A glutamate on a helix, directly beside a second glutamate, gives this site an acidic patch close to a pair of leucines and the chain's N-terminal strand. The target was a fluoroacetyl-CoA-specific thioesterase-like domain-containing protein from Vagococcus, and the binder was a 69-residue miniprotein. All structures and binding effects described here were predicted, and none was measured.

Target sequence: MTELIKHYHVTEEQSAKAVGSGSLLVLATPSAIAMVENTCMLISEELTKESETSVGTAINFNHLKASLIGAEIKVVAQLVEENGRKLEFTFEVFDQDKLIANGSHTRFIVEIEKFLSHIE

Starting binder sequence: DVLEVAAAALAFLLYLLRRISGGESLTFRENFPVDGRDFELVMTIDSTDTREQVERKFEREMERAMAAN

Computed backbone of the complex, before any changes:
């Protein structure tokens, strides 16, 4: 079972106001989701070949508490299942000692050239 | 075997080292079943670590993990 813990700083560009997902200068839900996806993607790189990457297909994200600009966000992500090319993750997100989000995330390992050719 | 698992883990940690910057750190945790034992490797890398420092830290943490079992 692989777990990765990564820290992120909240910038003004990641605020709900800046990304347009709300009106407040607090960490936007989609920005926190991007932090989770980055952490899970890094875990997936342990399993991918040079010609491959993983792509996110689903996320269940419960945003429990707000965080201020300048906060240090800790993402704890675990790979909990590998089923062929399908990867399942769970995660918890913290601001200091407070749990601010949790959920699950699904990614698929794809061949880069093949994947890109099908969307063009 | 232990050597193959260790080499793969180190290669991944060196990959992670290239993916962090600006004073960032990552903590990697993985359990390895070897010879009926379950070894837990826990290792933190910092963006200021050199490849050599990560390699030395990895060796220490592997020895520590194996000695704990």
């Amino acid at each position: 079972m692989t777990e990765l813990i990564k820290h992120y700083h909240v910038t003004e560009e990641q605020s709900a106001k800046a990304v347009g997902s709300g009106s407040l200068l607090v960490l936007a839900t989609p920005s926190a989701i991007a932090m989770v996806e980055n952490t899970c993607m890094l875990i997936s790189e342990e399993l991918t070949k040079e010609s491959e990457t993983s792509v996110g297909t689903a996320i269940n994200f419960n945003h429990l508490k707000a965080s201020l600009i300048g906060a240090e966000i800790k993402v704890v992500a675990q790979l909990v299942e590998e089923n062929g090319r399908k990867l399942e993750f769970t995660f918890e997100v913290f601001d200091q000692d407070k749990l601010i989000a949790n959920g699950s995330h699904t990614r698929f390992i794809v061949e880069i050239e093949k994947f890109l050719s099908h969307i063009e | 075997d232990v050597l193959e698992v260790a080499a793969a883990a180190l290669a991944f940690l060196l990959y992670l080292l290239r993916r962090i910057s600006g004073g960032e750190s990552l903590t990697f945790r993985e359990n390895f079943p070897v010879d009926g034992r379950d070894f837990e490797l826990v290792m933190t890398i910092d963006s200021t670590d050199t490849r050599e420092q990560v390699e030395r830290k990895f060796e220490r943490e592997m020895e520590r993990a194996m000695a704990a079992n």

In the starting model, the binder's first helix laid F12, Y15, L16 and R19 against the target helix bearing L42, E45 and E46. Its first strand paired with the target's strand, T27 and R29 making backbone hydrogen bonds to target I5 and E3. Binder loop residue E24 formed a salt bridge with target K6. Each candidate was an edited copy of the running best and was compared with it.

The first candidate, F12->M in the first helix, ranked lower than the starting design. The phenylalanine had rested against target E45 and E46, whereas the methionine variant could not be placed reliably. A flexible chain may have been a poor substitute for a flat ring.

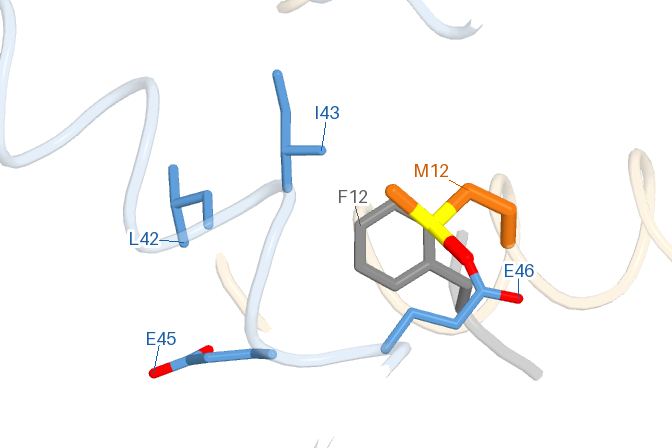
F12->M, with the old side chain in gray, the new one in orange, and target L42, I43, E45 and E46 in blue. Only one of the repeated predictions is pictured each time, with dashes for its possible hydrogen bonds; the text counts only contacts that most of the models share.

E30->K, in the first strand, was predicted to stabilize the complex. The glutamate had held a negative charge near target E46, while lysine lay against that residue and formed a salt bridge, probably turning repulsion into attraction. Binder N31 also gained a backbone hydrogen bond to target M1. The edit was kept.

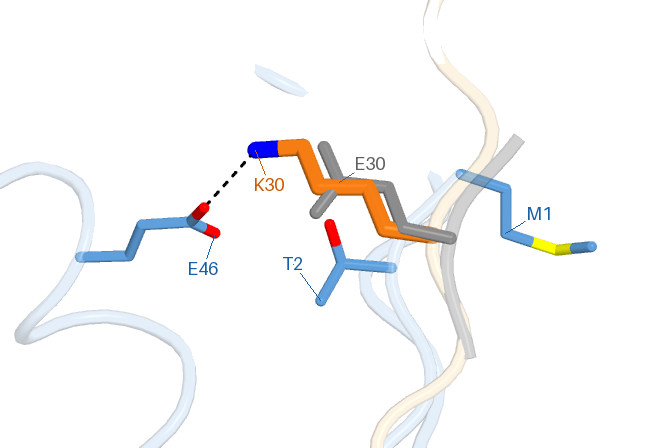
E30->K beside target M1, T2 and E46.

The next candidate combined L16->R, R19->D and L26->Y and ranked far lower. Binder L16 had contacted target L42, R19 had grazed target M41 and L42, and L26 had lain against target L4 and K6. No dependable binding mode remained. New charge or bulk near the target's leucines could be responsible, but the edits were not separated.

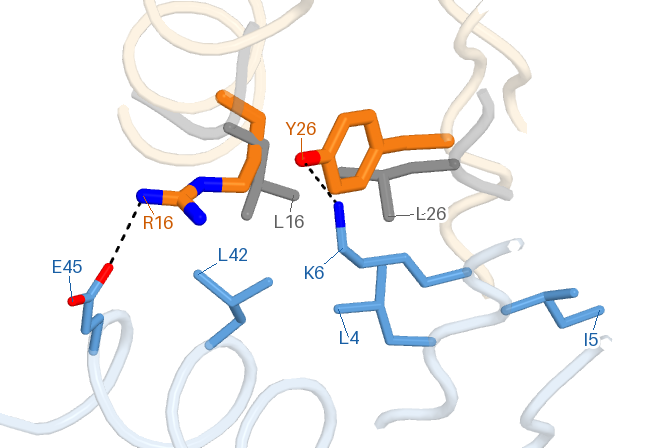
L26->Y and L16->R with target L4, I5, K6, L42 and E45.

With F28->L in the first strand, the modelled interface improved. The ring had leaned on target T2, while leucine only brushed target T2, E3 and L4. Binder K30 gained a hydrogen bond to target T2 and gave up its packing against target E46, though not the salt bridge. The smaller side chain may have made room for the lysine, and L28 joined the running best.

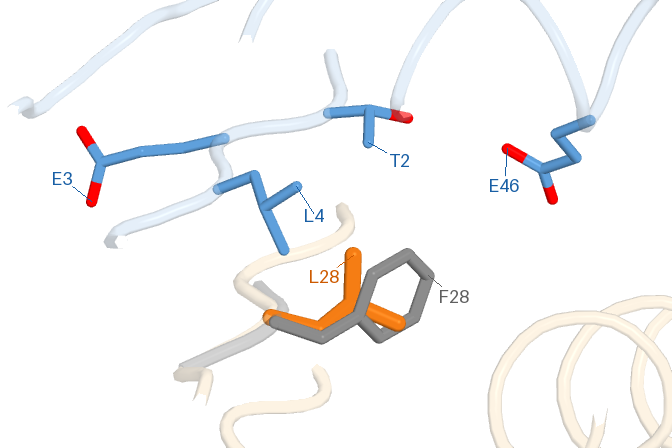
F28->L among target T2, E3, L4 and E46.

L16->A together with K30->G was strongly disfavored by the calculation, which found no convincing arrangement of the complex. Alanine shortened a side chain that had lightly touched target L4 and L42, and glycine removed the links to target T2 and E46. Glycine also tends to loosen strands, so either edit could have contributed.

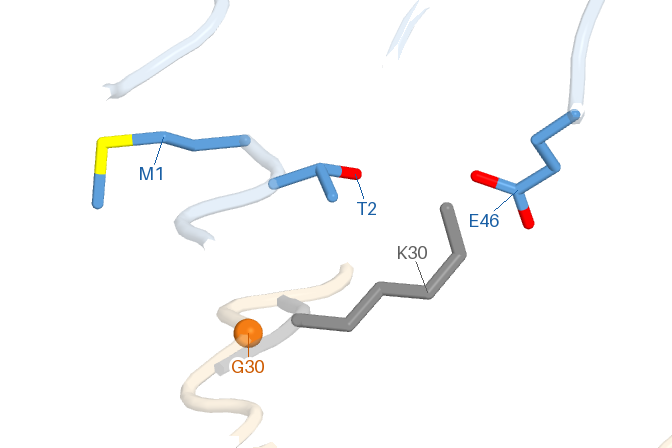
K30->G, laid onto the earlier design's pose, with target M1, T2 and E46.

N31->L, in the first strand, was predicted to be deleterious and was dropped. Both residues made the same backbone hydrogen bond to target M1, so the contacts did not explain the result.

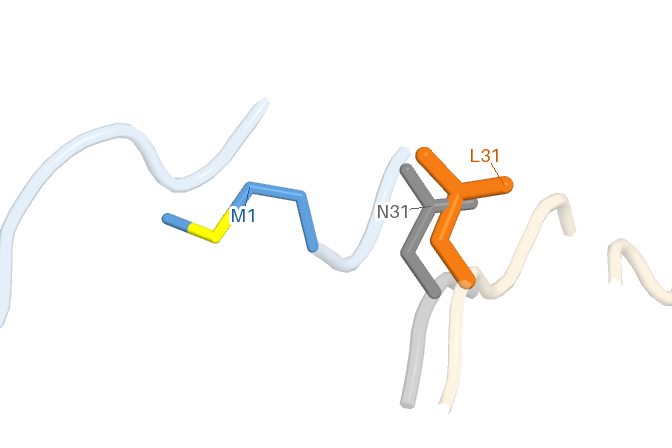
N31->L next to target M1.

A candidate carrying V2->L, F12->H and Y15->N, all in the first helix, ranked lower. Position 2 had no lasting contact with the target in either form. Where F12 had packed against target L42 and E46, histidine hydrogen-bonded to the L42 backbone and contacted target I43 and E46. Asparagine retained the tyrosine's hydrogen bond to target E45 but not its packing. The cost could not be assigned to any one edit.

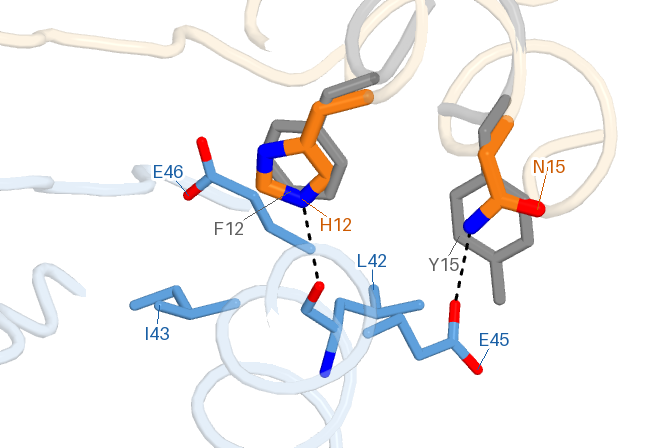
F12->H and Y15->N facing target L42, I43, E45 and E46.

The strand edits S25->Q and T27->S were predicted to be neutral as a pair and were not kept. Position 25 still only skimmed target I5, K6 and H7. Serine preserved both the backbone hydrogen bond and the packing with target I5, suggesting that the threonine's methyl group added little here.

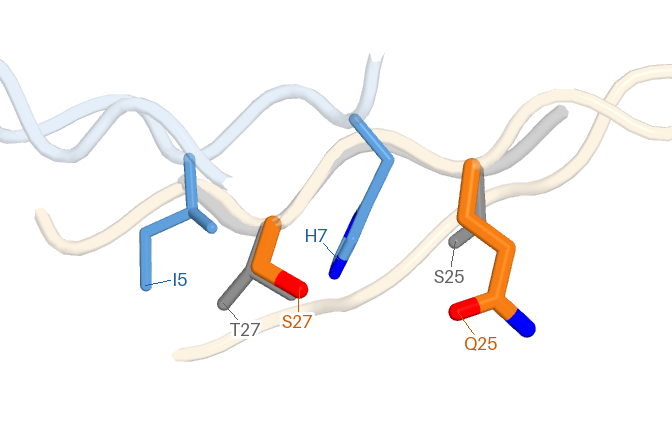
T27->S and S25->Q alongside target I5 and H7.

Under F12->L and L26->I, the modelled interface deteriorated sharply. Binder F12 had covered target L42 and E46, and L26 had met target L4 and K6, but the candidate had no trustworthy placement. Both replacements were hydrophobic, so shape seemed to matter at one position or both.

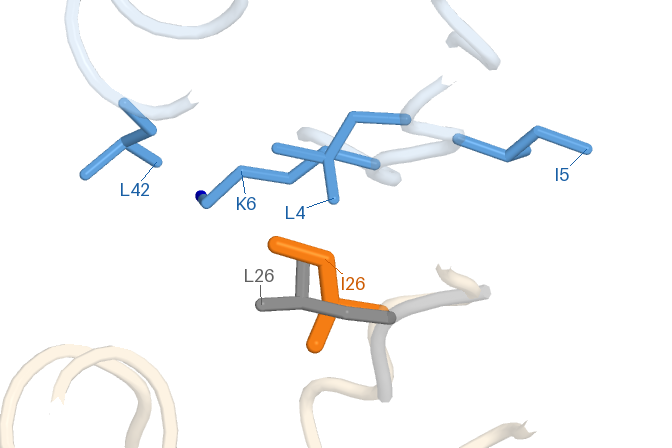
L26->I near target L4, I5, K6 and L42.

L26->V with M43->V ranked higher, and both were carried forward. Valine at position 26 stayed against target K6 but lost the leucine's contact with target L4 in this model. Binder position 43, in the second strand, had no steady contact before or after. The contacts offered no explanation, although valine's general preference for strands may have helped at either position.

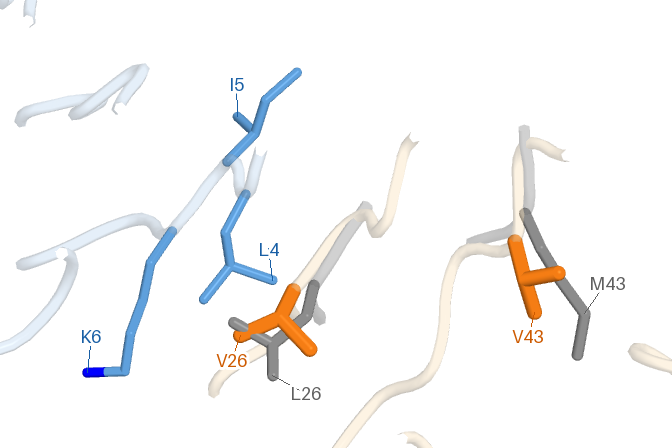
L26->V and M43->V, shown with target L4, I5 and K6.

F12->M, now made on the updated running best, was predicted to destabilize the complex greatly. Phenylalanine had spanned target L42, I43 and E46, while methionine reached I43 and E46 but not L42. Binder Y15 picked up contact with target L42, evidently without compensating. As a lone edit, this again pointed to the value of a ring at position 12.

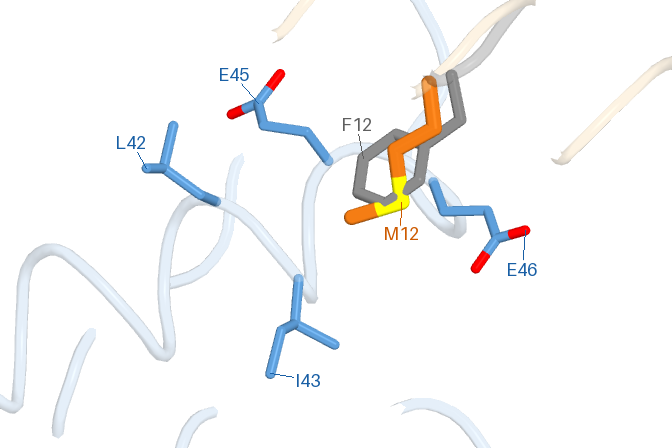
F12->M against target L42, I43, E45 and E46.

The combination of F12->N, L16->E and S25->A ranked far lower and gave no reliable bound structure. Binder F12 had lain on the target helix and L16 had bridged target L4 and L42, whereas S25 had made only glancing contacts. Putting polar and charged groups against that hydrophobic surface was the likeliest cause.

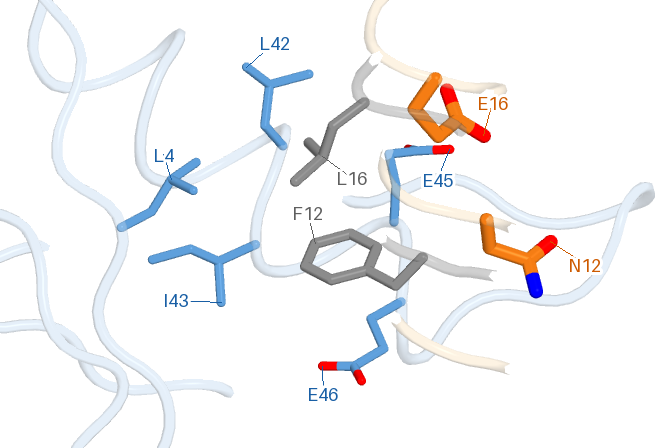
F12->N and L16->E, overlaid on the earlier design's pose, with target L4, L42, I43, E45 and E46.

A8->R, Y15->N and N31->L were together favored by the calculation, and all entered the running best. In the first helix, A8 had scarcely reached target E46, but arginine formed a salt bridge with it. Binder N15 kept the hydrogen bond to target E45 without the tyrosine's packing, and R19 gained a salt bridge to the same glutamate. Binder L31 added packing to its backbone bond with target M1, while L28 lost contact with target L4.

Both Y15->N and N31->L had appeared in lower-ranked candidates. The new salt bridges may have made the difference, though no candidate tested A8->R alone.

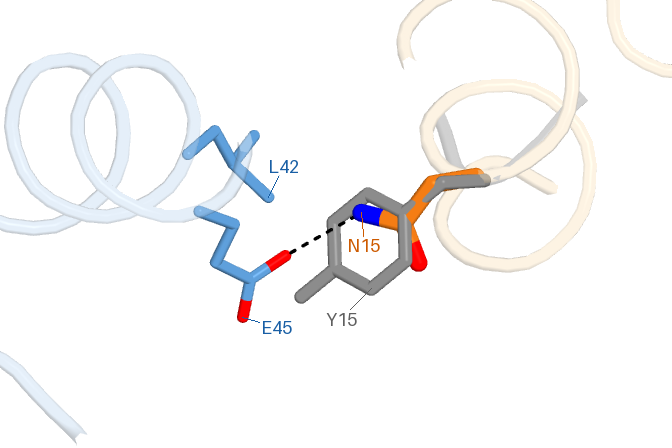
Y15->N beside target L42 and E45.

K30->R left the ranking about the same, so lysine stayed. Arginine kept the hydrogen bond to target T2 and the salt bridge with target E46. Packing against T2 was lost, while binder R19 gained packing against target E45. Positive charge seemed to count for more than the choice of side chain carrying it.

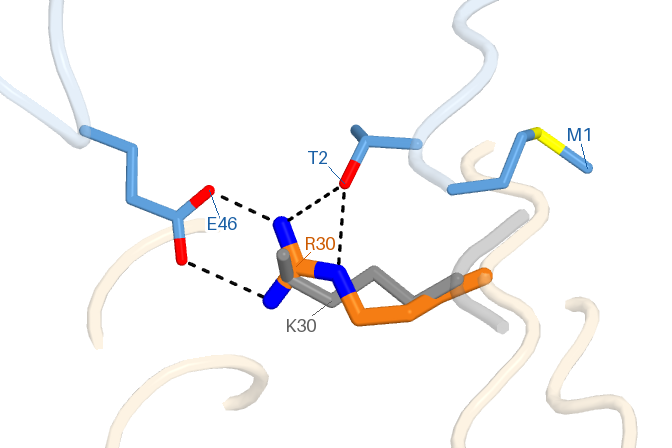
K30->R with target M1, T2 and E46.

Pairing F12->I with T27->S was predicted to be strongly deleterious. Isoleucine touched target E46 but lost the ring's contacts with target L42 and I43, while serine engaged target I5 just as threonine had. Since T27->S had earlier been part of a neutral candidate, suspicion fell mainly on position 12.

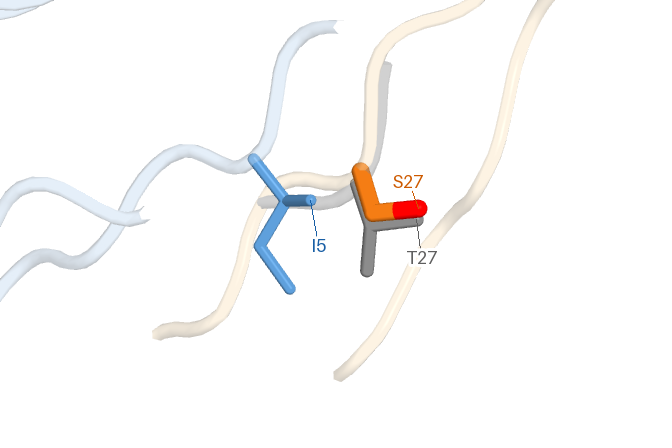
T27->S opposite target I5.

I20->V, in a loop, and T27->G together ranked lower. Valine lost the isoleucine's faint contact with target K6. Glycine retained the backbone hydrogen bond to target I5 but had no side chain to pack there. Binder V26 and L28 gained contact with target L4, and K30 stopped packing against target T2. A more flexible strand and an uncovered I5 on the target may have outweighed the gains.

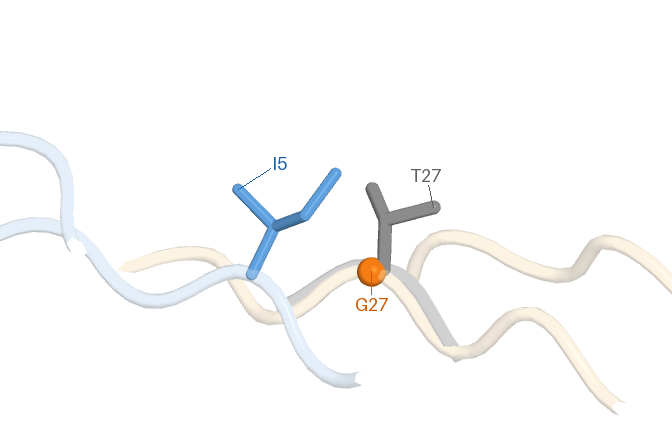
T27->G across from target I5.

The candidate with R8->Q, F12->T and R19->P was heavily disfavored by the calculation. Glutamine merely rested against target E46 in place of a salt bridge, and threonine exchanged the ring's packing for a hydrogen bond to that glutamate. Proline still touched target L42 but could not form the salt bridge with target E45. The links from binder N15 to target E45 and from binder E24 to target K6 also disappeared. Lost charge, lost packing and proline's tendency to disrupt helices were all plausible causes.

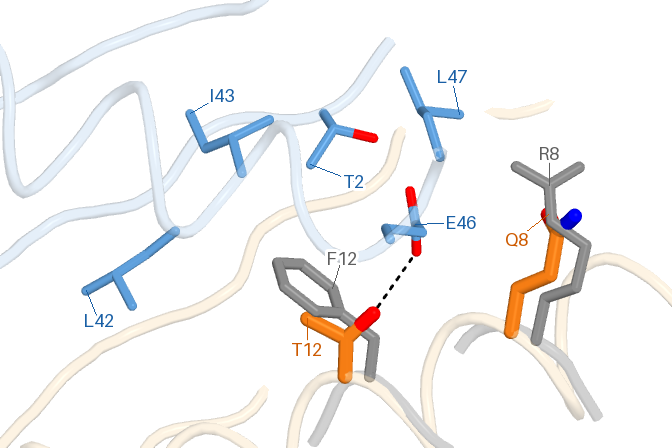
F12->T and R8->Q with target T2, L42, I43, E46 and L47.

F12->H with E40->D was predicted to be beneficial, and both were kept. Histidine preserved the phenylalanine's packing against target I43 and E46 and replaced its packing against target L42 with a hydrogen bond to that residue's backbone. Binder L28 regained contact with target L4. Binder position 40, in the second strand, made no steady target contact either way, so a ring able to donate a hydrogen bond was the more natural explanation. However, F12->H was never tested alone and had earlier been part of a lower-ranked candidate.

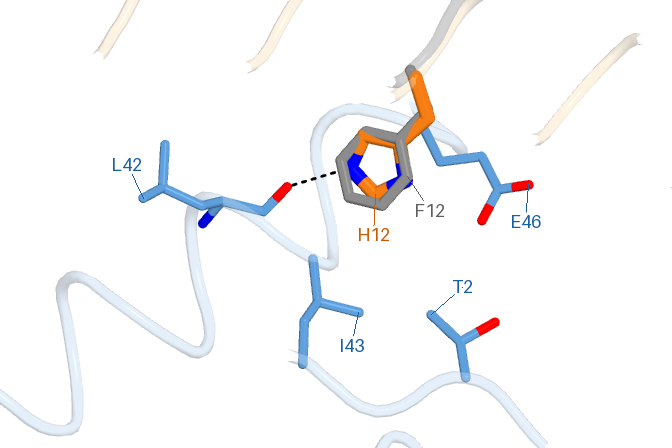
F12->H amid target T2, L42, I43 and E46.

That candidate was the best overall, ranking far higher than the start with a confidently predicted interface. It carried A8->R, F12->H, Y15->N, L26->V, F28->L, E30->K, N31->L, E40->D and M43->V.

Final binder sequence: DVLEVAARALAHLLNLLRRISGGESVTLRKLFPVDGRDFDLVVTIDSTDTREQVERKFEREMERAMAAN

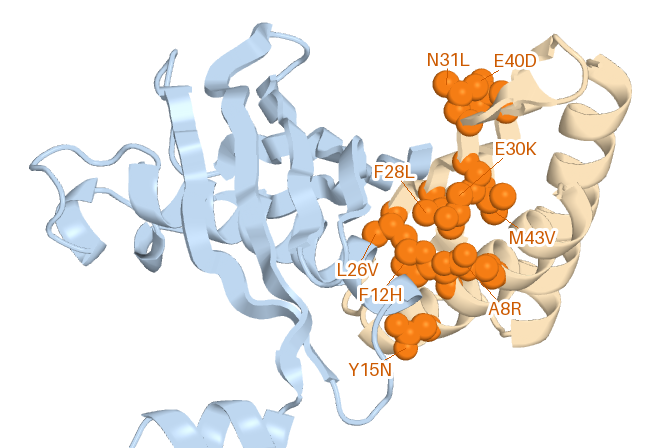
The whole final complex, with the target in pale blue, the binder in pale orange and the side chains that differ from the start as orange spheres.

Against this target, the predictions favored a binder that met the acidic helix with positive charge: lysine or arginine at position 30 and arginine at 8 for target E46, and R19 beside a hydrogen-bonding residue at 15 for target E45. They favored a flat ring at position 12, phenylalanine or, in the final setting, histidine. Hydrophobic side chains of modest size at 16, 26 and 28 covered target L4, with L16 also reaching target L42. Binder positions 27, 29 and 31 paired through the backbone with target I5, E3 and M1, and E24 complemented target K6.

The clearest things the predictions disfavored were a negative charge at position 30 and methionine at 12. On the weaker evidence of combined edits, they also argued against other ringless residues at 12, charged or very small residues at 16, aspartate or proline at 19, and glycine in the pairing strand.